# Designing a minibinder for a STAS/SEC14 domain

The target is a STAS/SEC14 domain-containing protein from Myxococcota.

Target sequence: MEPRVEWDESRWPVVRCRIEGEHHRDMAGEVLDPLARLLQGRRPFALLWDLRELSPPGPWAVRALGELRRRHARALGTILRAEAHVVSNRALLGMVAMISWFQRAPMPERSFLDPAAAERWLTARIDADATLASIAHGAAESWT

Starting binder: GKLTPEVIDEMVEELAKFLNGEDLDLDKFNIDDFDEEEKEKIFDAFHSVPYAAQFGLSDEEKKQLLKDMKEKLQQ

The predicted pose of the binder on its target:
């Protein structure tokens, strides 16, 4: 299966990353580099991971993401302010827990099997976060 | 290190709970208590069990997996 990574920043402050496929060895440029760029930016966001079509990665990929989060620890909680993961299987739940343990999330973080529940949860987190809510409401008001 | 027999037993219990459908609770283990070699053992154990579980395991396979992980942590 051909791996595919899709980033969608068009609905800021919600950034979406969808990852599909069985090959994760060469995903660093398509997952980790854009994430690092977003974490180094100055524009706060919430992140929705759509992992429903991702085959569980080996330990290398899990370590790489954990190390990236550790390297950008100051951005966690300040720039990346909420995080949801939609997964289709329990192996991915375990791997998400390992990444969070390697670099503890100082902001709300939660995994879901149901994408609608993830969307509702993330929306509630955005509304409860003064910074994200201001960005979301400002964007909506600029269209009226 | 702080990867003592007592902590190993707690970690294996969390892995067993995961195999029986519960979520992993890693928050009870402070990553800063462990040196880099210990972290590698913990990472390998906590990656291996969820990875293996995706293939469906009999009760005997679960027992053997947990035994194997305990041995790895004890190294």
């Amino acid at each position: 299966m051909e791996p595919r990574v899709e980033w969608d920043e068009s609905r800021w402050p919600v950034v979406r990353c969808r990852i599909e496929g069985e090959h994760h060895r060469d995903m660093a440029g398509e997952v980790l580099d854009p994430l690092a760029r977003l974490l180094q930016g100055r524009r706060p966001f919430a992140l929705l991971w759509d992992l429903r079509e991702l085959s569980p990665p080996g330990p290398w990929a899990v370590r790489a993401l954990g190390e990236l989060r550790r390297r950008h620890a100051r951005a966690l909680g300040t720039i990346l302010r909420a995080e949801a993961h939609v997964v289709s299987n329990r192996a991915l739940l375990g791997m998400v827990a390992m990444i969070s343990w390697f670099q503890r999330a100082p902001m709300p973080e939660r995994s879901f099997l149901d994408p609608a529940a993830a969307e509702r949860w993330l929306t509630a987190r955005i509304d409860a976060d003064a910074t994200l809510a201001s960005i979301a409401h400002g964007a909506a008001e600029s269209w009226t | 290190g702080k990867l003592t027999p007592e902590v190993i037993d707690e970690m294996v219990e969390e892995l067993a709970k995961f195999l029986n459908g519960e979520d992993l609770d890693l928050d009870k283990f402070n990553i800063d208590d462990f040196d880099e070699e210990e972290k590698e053992k913990i990472f390998d154990a906590f990656h291996s069990v969820p990875y293996a579980a995706q293939f469906g395991l009999s009760d005997e396979e679960k027992k053997q997996l947990l035994k194997d992980m305990k041995e790895k942590l004890q190294q």

All structures and binding outcomes described here are computed predictions, not laboratory measurements.

## The binder's second helix and central loop

Q: What does p.His47Trp do to the starting binder?

A: Predicted binding is essentially unchanged, and the replacement is dropped. In the binder's second helix, His47 lies against target Gly58, Pro59, Val62 and Met95 and hydrogen-bonds to the backbone of target Pro57. Tryptophan keeps the packing without that bond, suggesting that the site accommodates rings of different sizes.

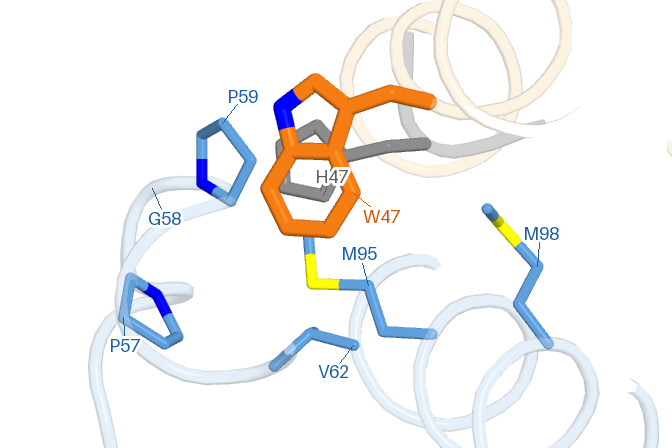
The replacement p.His47Trp beside target Pro57, Pro59, Val62 and Met95, with the old side chain gray, the new one orange and target residues blue. Throughout, dashed lines are the polar contacts of just the one model drawn; some don't hold up in repeat predictions, and the text doesn't count them.

Q: How does the binder fare with p.Glu22His + p.Leu26Gln + p.Phe43Thr?

A: Predicted binding is greatly reduced, so the set is discarded. Originally, the backbone of loop residue Glu22 hydrogen-bonds to target Arg90, Leu26 covers target Ala97, Met98 and Trp101, and Phe43 in the second helix meets target Pro59, Val62, Arg63 and Met98. The variant cannot be placed reliably. Making two hydrophobic side chains polar is a plausible cause, but their effects are not separated.

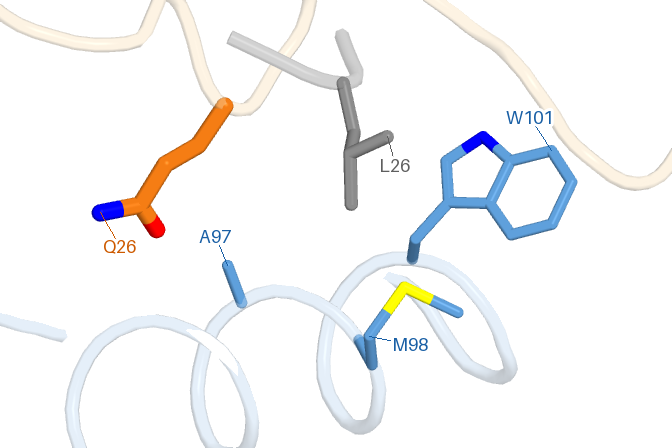
The replacement p.Leu26Gln, overlaid on the earlier pose, near target Ala97, Met98 and Trp101.

Q: What follows from p.Phe18Lys + p.Leu24Ala + p.Lys39Glu?

A: Again predicted binding is sharply reduced, with no dependable pose, and none is kept. Phe18 in the binder's first helix normally rests on target Arg90 and Gly94, loop residue Leu24 also touches Gly94, and Lys39 in the second helix has no stable contact. Lost hydrophobic surface and a positive charge near Arg90 could both contribute.

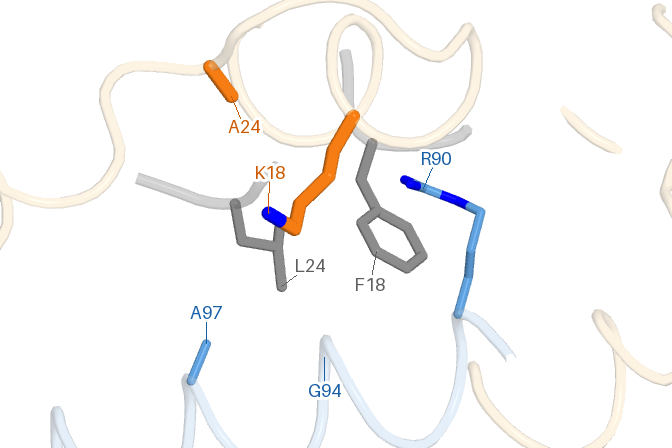
The replacements p.Phe18Lys + p.Leu24Ala, overlaid on the earlier pose, near target Arg90, Gly94 and Ala97.

Q: What is the effect of p.Tyr51Leu?

A: Predicted binding is reduced, and tyrosine stays. Late in the binder's second helix, Tyr51 sits against target Pro56 and Met95, whereas the leucine variant's placement is uncertain. Aromatic rings pack well on proline and methionine, and a shorter, branched side chain may be a poor substitute.

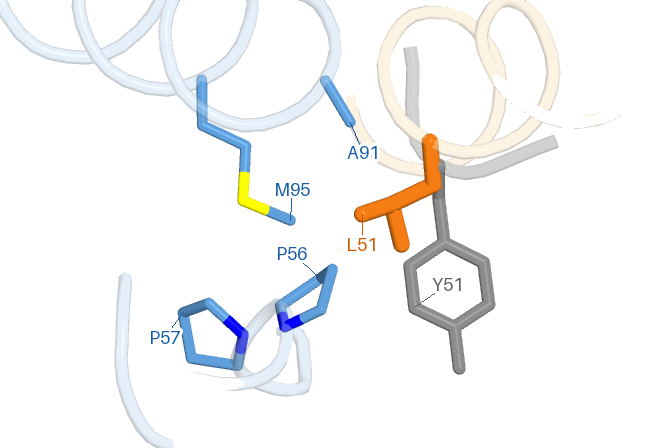
The replacement p.Tyr51Leu near target Pro56 and Met95.

Q: What happens with p.Leu26Asn?

A: This replacement leaves predicted binding greatly reduced and is set aside. Binder Leu26 packs against target Ala97, Met98 and Trp101, and its backbone hydrogen-bonds to Trp101. With asparagine, no reliable complex emerges. A polar amide probably suits this oily patch badly, which also fits the earlier set containing Gln26.

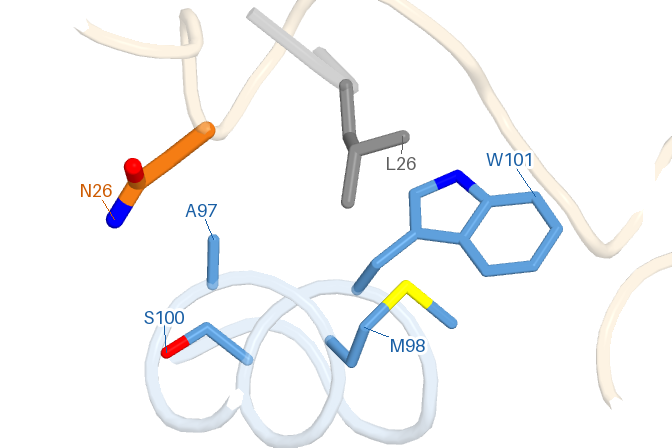
The replacement p.Leu26Asn, overlaid on the earlier pose, near target Ala97, Met98 and Trp101.

## The loops flanking the second helix

Q: What does p.Gly56Ser bring?

A: Predicted binding is improved, making this the best design so far. Neither glycine nor serine at this binder loop position makes a lasting contact with the target, and binder Pro50 stops touching target Ala91. The contacts do not explain the gain, although serine might restrict a flexible loop.

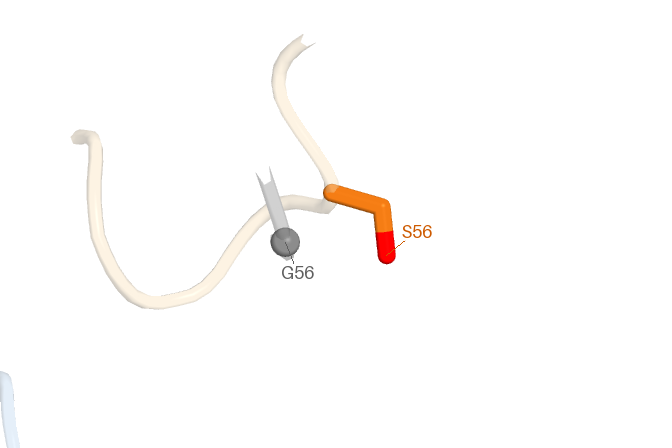
The replacement p.Gly56Ser, with no target residue close enough to draw.

Q: With Ser56 in place, what comes of p.Asn30Asp + p.His47Phe + p.Pro50Phe?

A: Predicted binding is improved, and all three join the best design so far. In the binder's central loop, Asn30 only grazes target Trp101, and Asp30 has no steady contact. Phe47 keeps histidine's packing but cannot hydrogen-bond to target Pro57. Where Pro50 touches just target Gly94, Phe50 also reaches Met95 and Met98.

A few contacts disappear elsewhere, including binder Gly21's backbone bond to target Arg90. Covering the methionines and removing a proline from a helix could both help, but no single replacement can be credited.

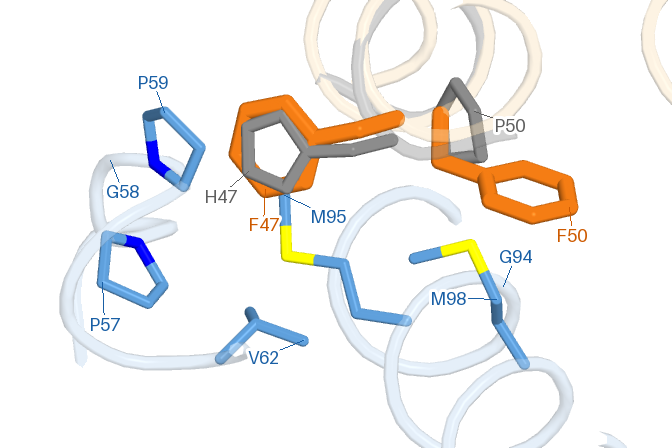
The replacements p.His47Phe + p.Pro50Phe beside target Pro59, Val62, Gly94, Met95 and Met98.

## The aromatic face of the second helix

Q: How does p.Tyr51Met compare with the best design so far?

A: Predicted binding is greatly reduced, so it is not adopted. Methionine still touches target Pro56 and Met95, as tyrosine does, but binder Leu26 loses its backbone bond to target Trp101 and binder Phe46 loses its packing there. The local contacts do not account for the drop; perhaps the rigid ring helps seat the whole binder.

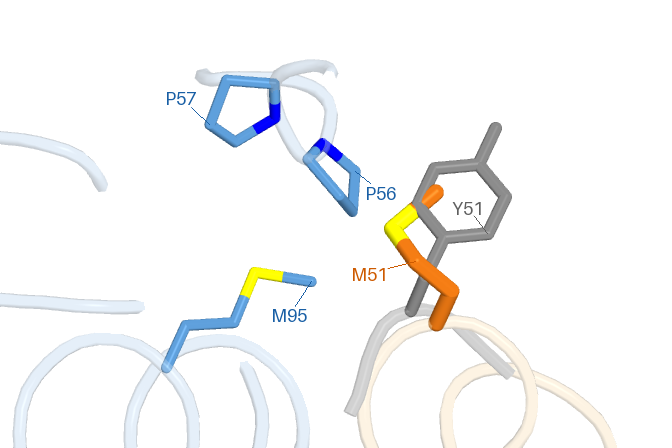
The replacement p.Tyr51Met near target Pro56, Pro57 and Met95.

Q: What about p.Met11Leu + p.Leu15Met + p.Tyr51Lys?

A: The trial gives reduced predicted binding, and the set is dropped. In the binder's first helix, Leu11 only brushes target Trp101, which Met11 packs against, while position 15 has no stable contact either way. Lys51 gives up tyrosine's contacts with target Pro56 and Met95. This fits a preference for tyrosine, though the other replacements may share responsibility.

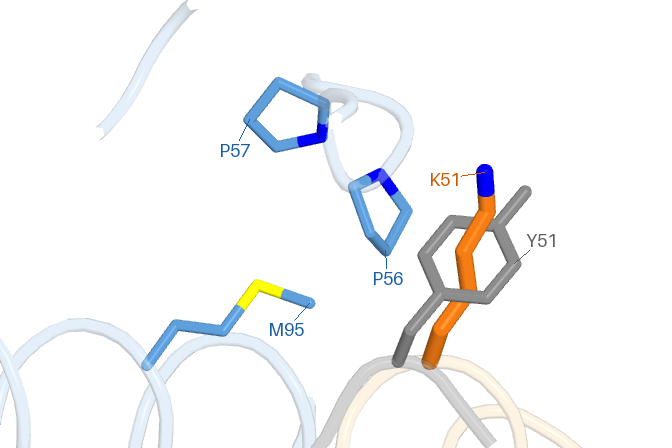
The replacement p.Tyr51Lys near target Pro56, Pro57 and Met95.

Q: What happens when p.Phe47His restores the original residue?

A: Predicted binding is about unchanged, and Phe47 is retained. Histidine regains the hydrogen bond to target Pro57 but loses contact with Val62 and Met98, perhaps an even trade. The earlier three-part gain therefore probably comes from binder Phe50, Asp30 or both.

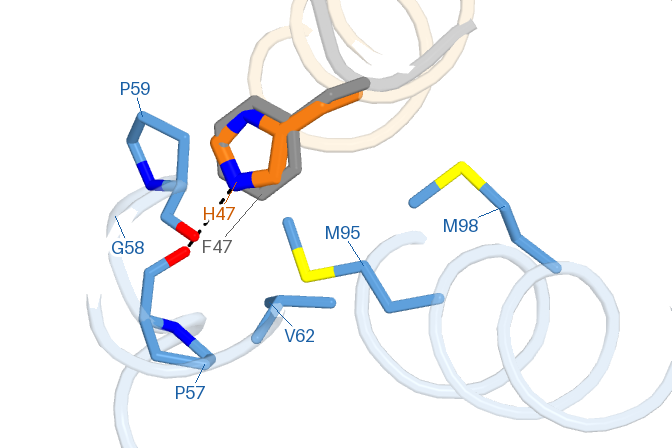
The replacement p.Phe47His beside target Pro57, Val62, Met95 and Met98.

Q: What does p.Tyr51Leu do in the current background?

A: Once more predicted binding is reduced, and Tyr51 remains. Leucine scarcely reaches target Pro56 and Met95, and among other shifts, binder Asp44 loses its salt bridge to target Arg63. Hydrophobicity alone appears insufficient at binder position 51.

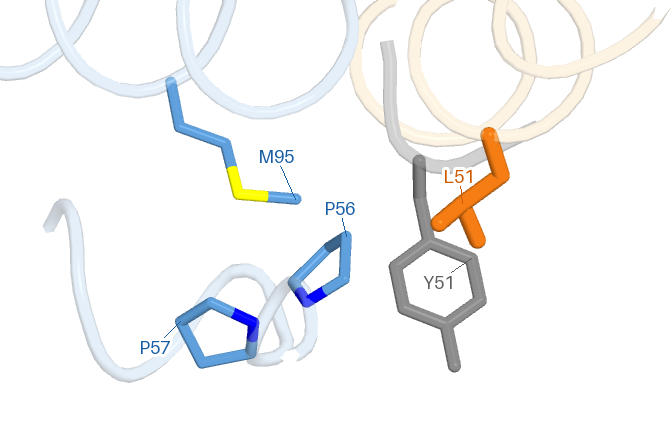
The replacement p.Tyr51Leu near target Pro56, Pro57 and Met95.

Q: How does p.Phe46Met turn out?

A: It leaves predicted binding effectively unchanged and is not carried forward. Binder Phe46 packs against target Met98 and Trp101, while methionine makes only glancing contact with Met98. Binder Phe34 now meets Trp101 and may compensate, so this ring seems dispensable.

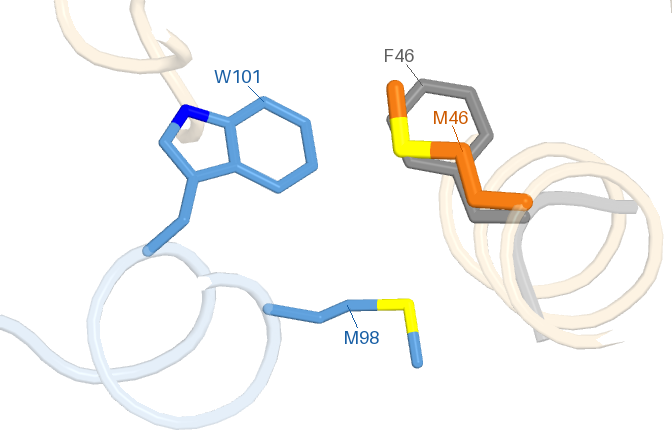
The replacement p.Phe46Met beside target Met98 and Trp101.

Q: What is the result of p.Phe47Tyr?

A: Predicted binding is roughly unchanged, so phenylalanine stays. Tyrosine keeps the contacts with target Gly58, Pro59, Val62 and Met95, loses Met98 and adds a hydrogen bond to the Pro57 backbone. Every ring tried at binder position 47 performs similarly, suggesting that this bond is optional.

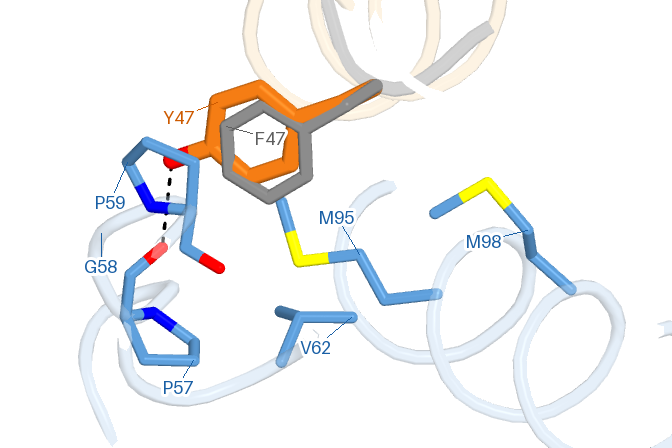
The replacement p.Phe47Tyr beside target Pro57, Pro59, Val62, Met95 and Met98.

Q: What does p.Phe43Glu do?

A: Predicted binding is strongly reduced, and the replacement is discarded. Binder Phe43 spans target Val62, Arg63, Met98 and Phe102, but glutamate touches only Phe102. It forms no salt bridge with Arg63, and binder Glu40 loses its own. A charge is probably costly in this largely hydrophobic site, and the earlier set containing Thr43 is consistent with a need for nonpolar bulk.

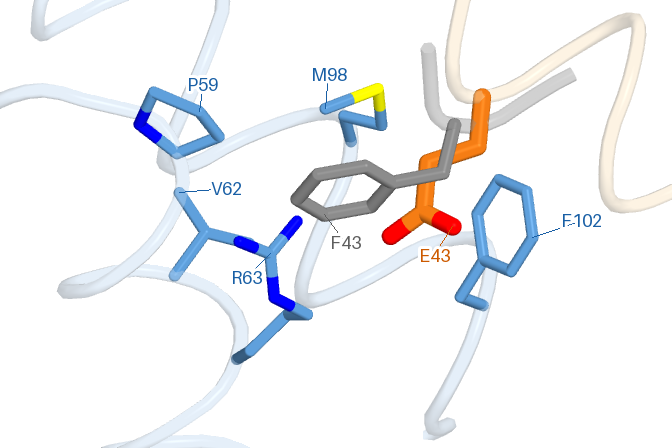
The replacement p.Phe43Glu among target Val62, Arg63, Met98 and Phe102.

## Along the target from Arg90 to Phe102

Q: What comes of p.Phe18Tyr + p.Lys39Asp + p.Phe50Tyr?

A: Together they leave predicted binding greatly reduced, and none is kept. Binder Tyr18 trades phenylalanine's contacts with target Arg90 for packing on Gly94 and a hydrogen bond to the Ala91 backbone. Asp39 hardly touches target Phe102, against which Lys39 now rests. Tyr50 keeps both target methionines but shifts from Gly94 toward Pro56 and Ala91.

Binder residues 43, 47 and 51 each lose a contact too. The added hydroxyls may disturb the fit, but the charge reversal could also matter.

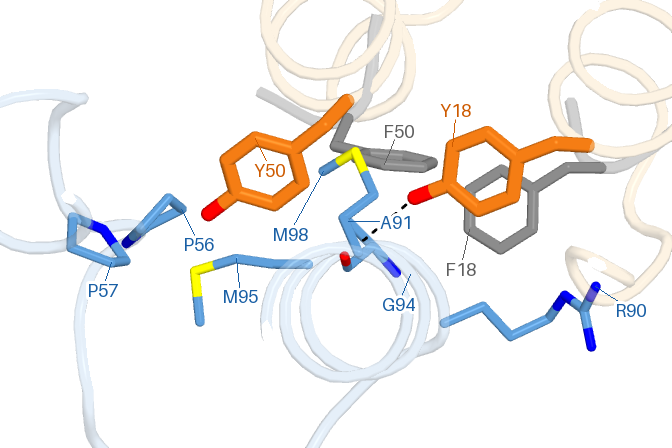
The replacements p.Phe18Tyr + p.Phe50Tyr near target Pro56, Arg90, Ala91, Gly94, Met95 and Met98.

Q: What is the effect of p.Phe29Thr?

A: Predicted binding is improved, and the replacement is kept. Like phenylalanine, threonine in the binder's central loop packs against target Trp101 and hydrogen-bonds to it through the backbone. Elsewhere, binder Ile42 loses target Phe102 and binder Tyr51 loses target Pro56. These contacts do not explain the gain; the smaller side chain may simply suit the loop.

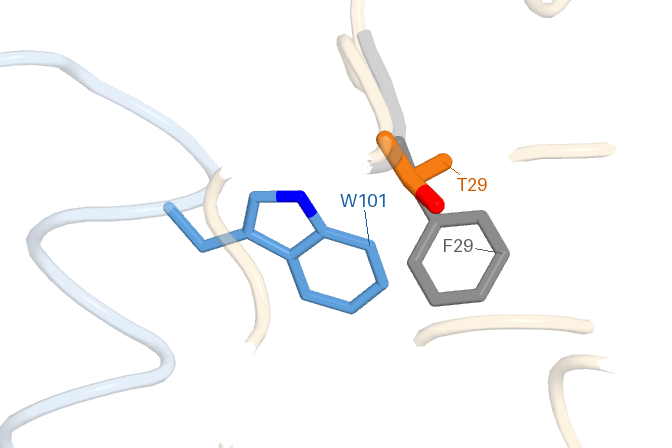
The replacement p.Phe29Thr beside target Trp101.

## The whole interface

The best design overall carries p.Phe29Thr + p.Asn30Asp + p.His47Phe + p.Pro50Phe + p.Gly56Ser. Its predicted binding is greatly improved over the start, and its interface is modelled with confidence.

Final binder: GKLTPEVIDEMVEELAKFLNGEDLDLDKTDIDDFDEEEKEKIFDAFFSVFYAAQFSLSDEEKKQLLKDMKEKLQQ

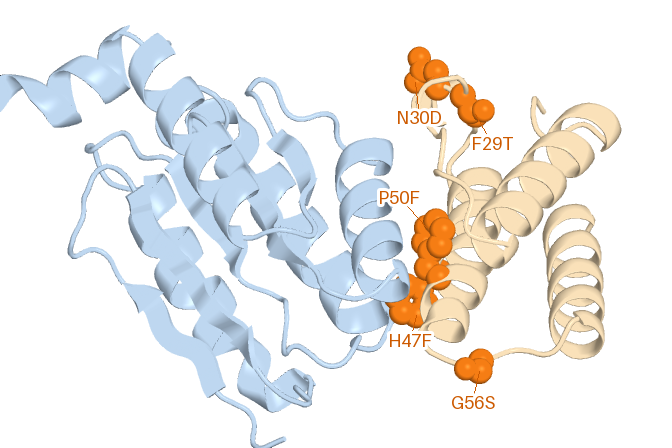
The final complex, with the target pale blue, the binder pale orange and side chains that differ from the start shown as orange spheres.

The predictions favor an aromatic helix face against the target's Val62, Met95 and Met98. On the binder, Phe43 and Tyr51 matter most clearly, and position 47 accepts histidine, phenylalanine, tyrosine or tryptophan. Phe50 covers both methionines, though its benefit is never isolated, while position 46 tolerates methionine.

Around target Trp101, they favor hydrophobic Leu26 and a binder loop that offers backbone hydrogen bonds from positions 26 and 29, with threonine preferred to phenylalanine at 29. Away from the target, serine is preferred to glycine at binder position 56. At the edges, the final model pairs binder Glu40 and Asp44 with target Arg63, and the backbones of binder Phe18 and Glu22 with target Arg90.

The predictions argue against polar or charged side chains at binder positions 26 and 43, and against exchanging Tyr51 for a nonaromatic residue. Changes to Phe18 call for caution, although they are tried only in combination.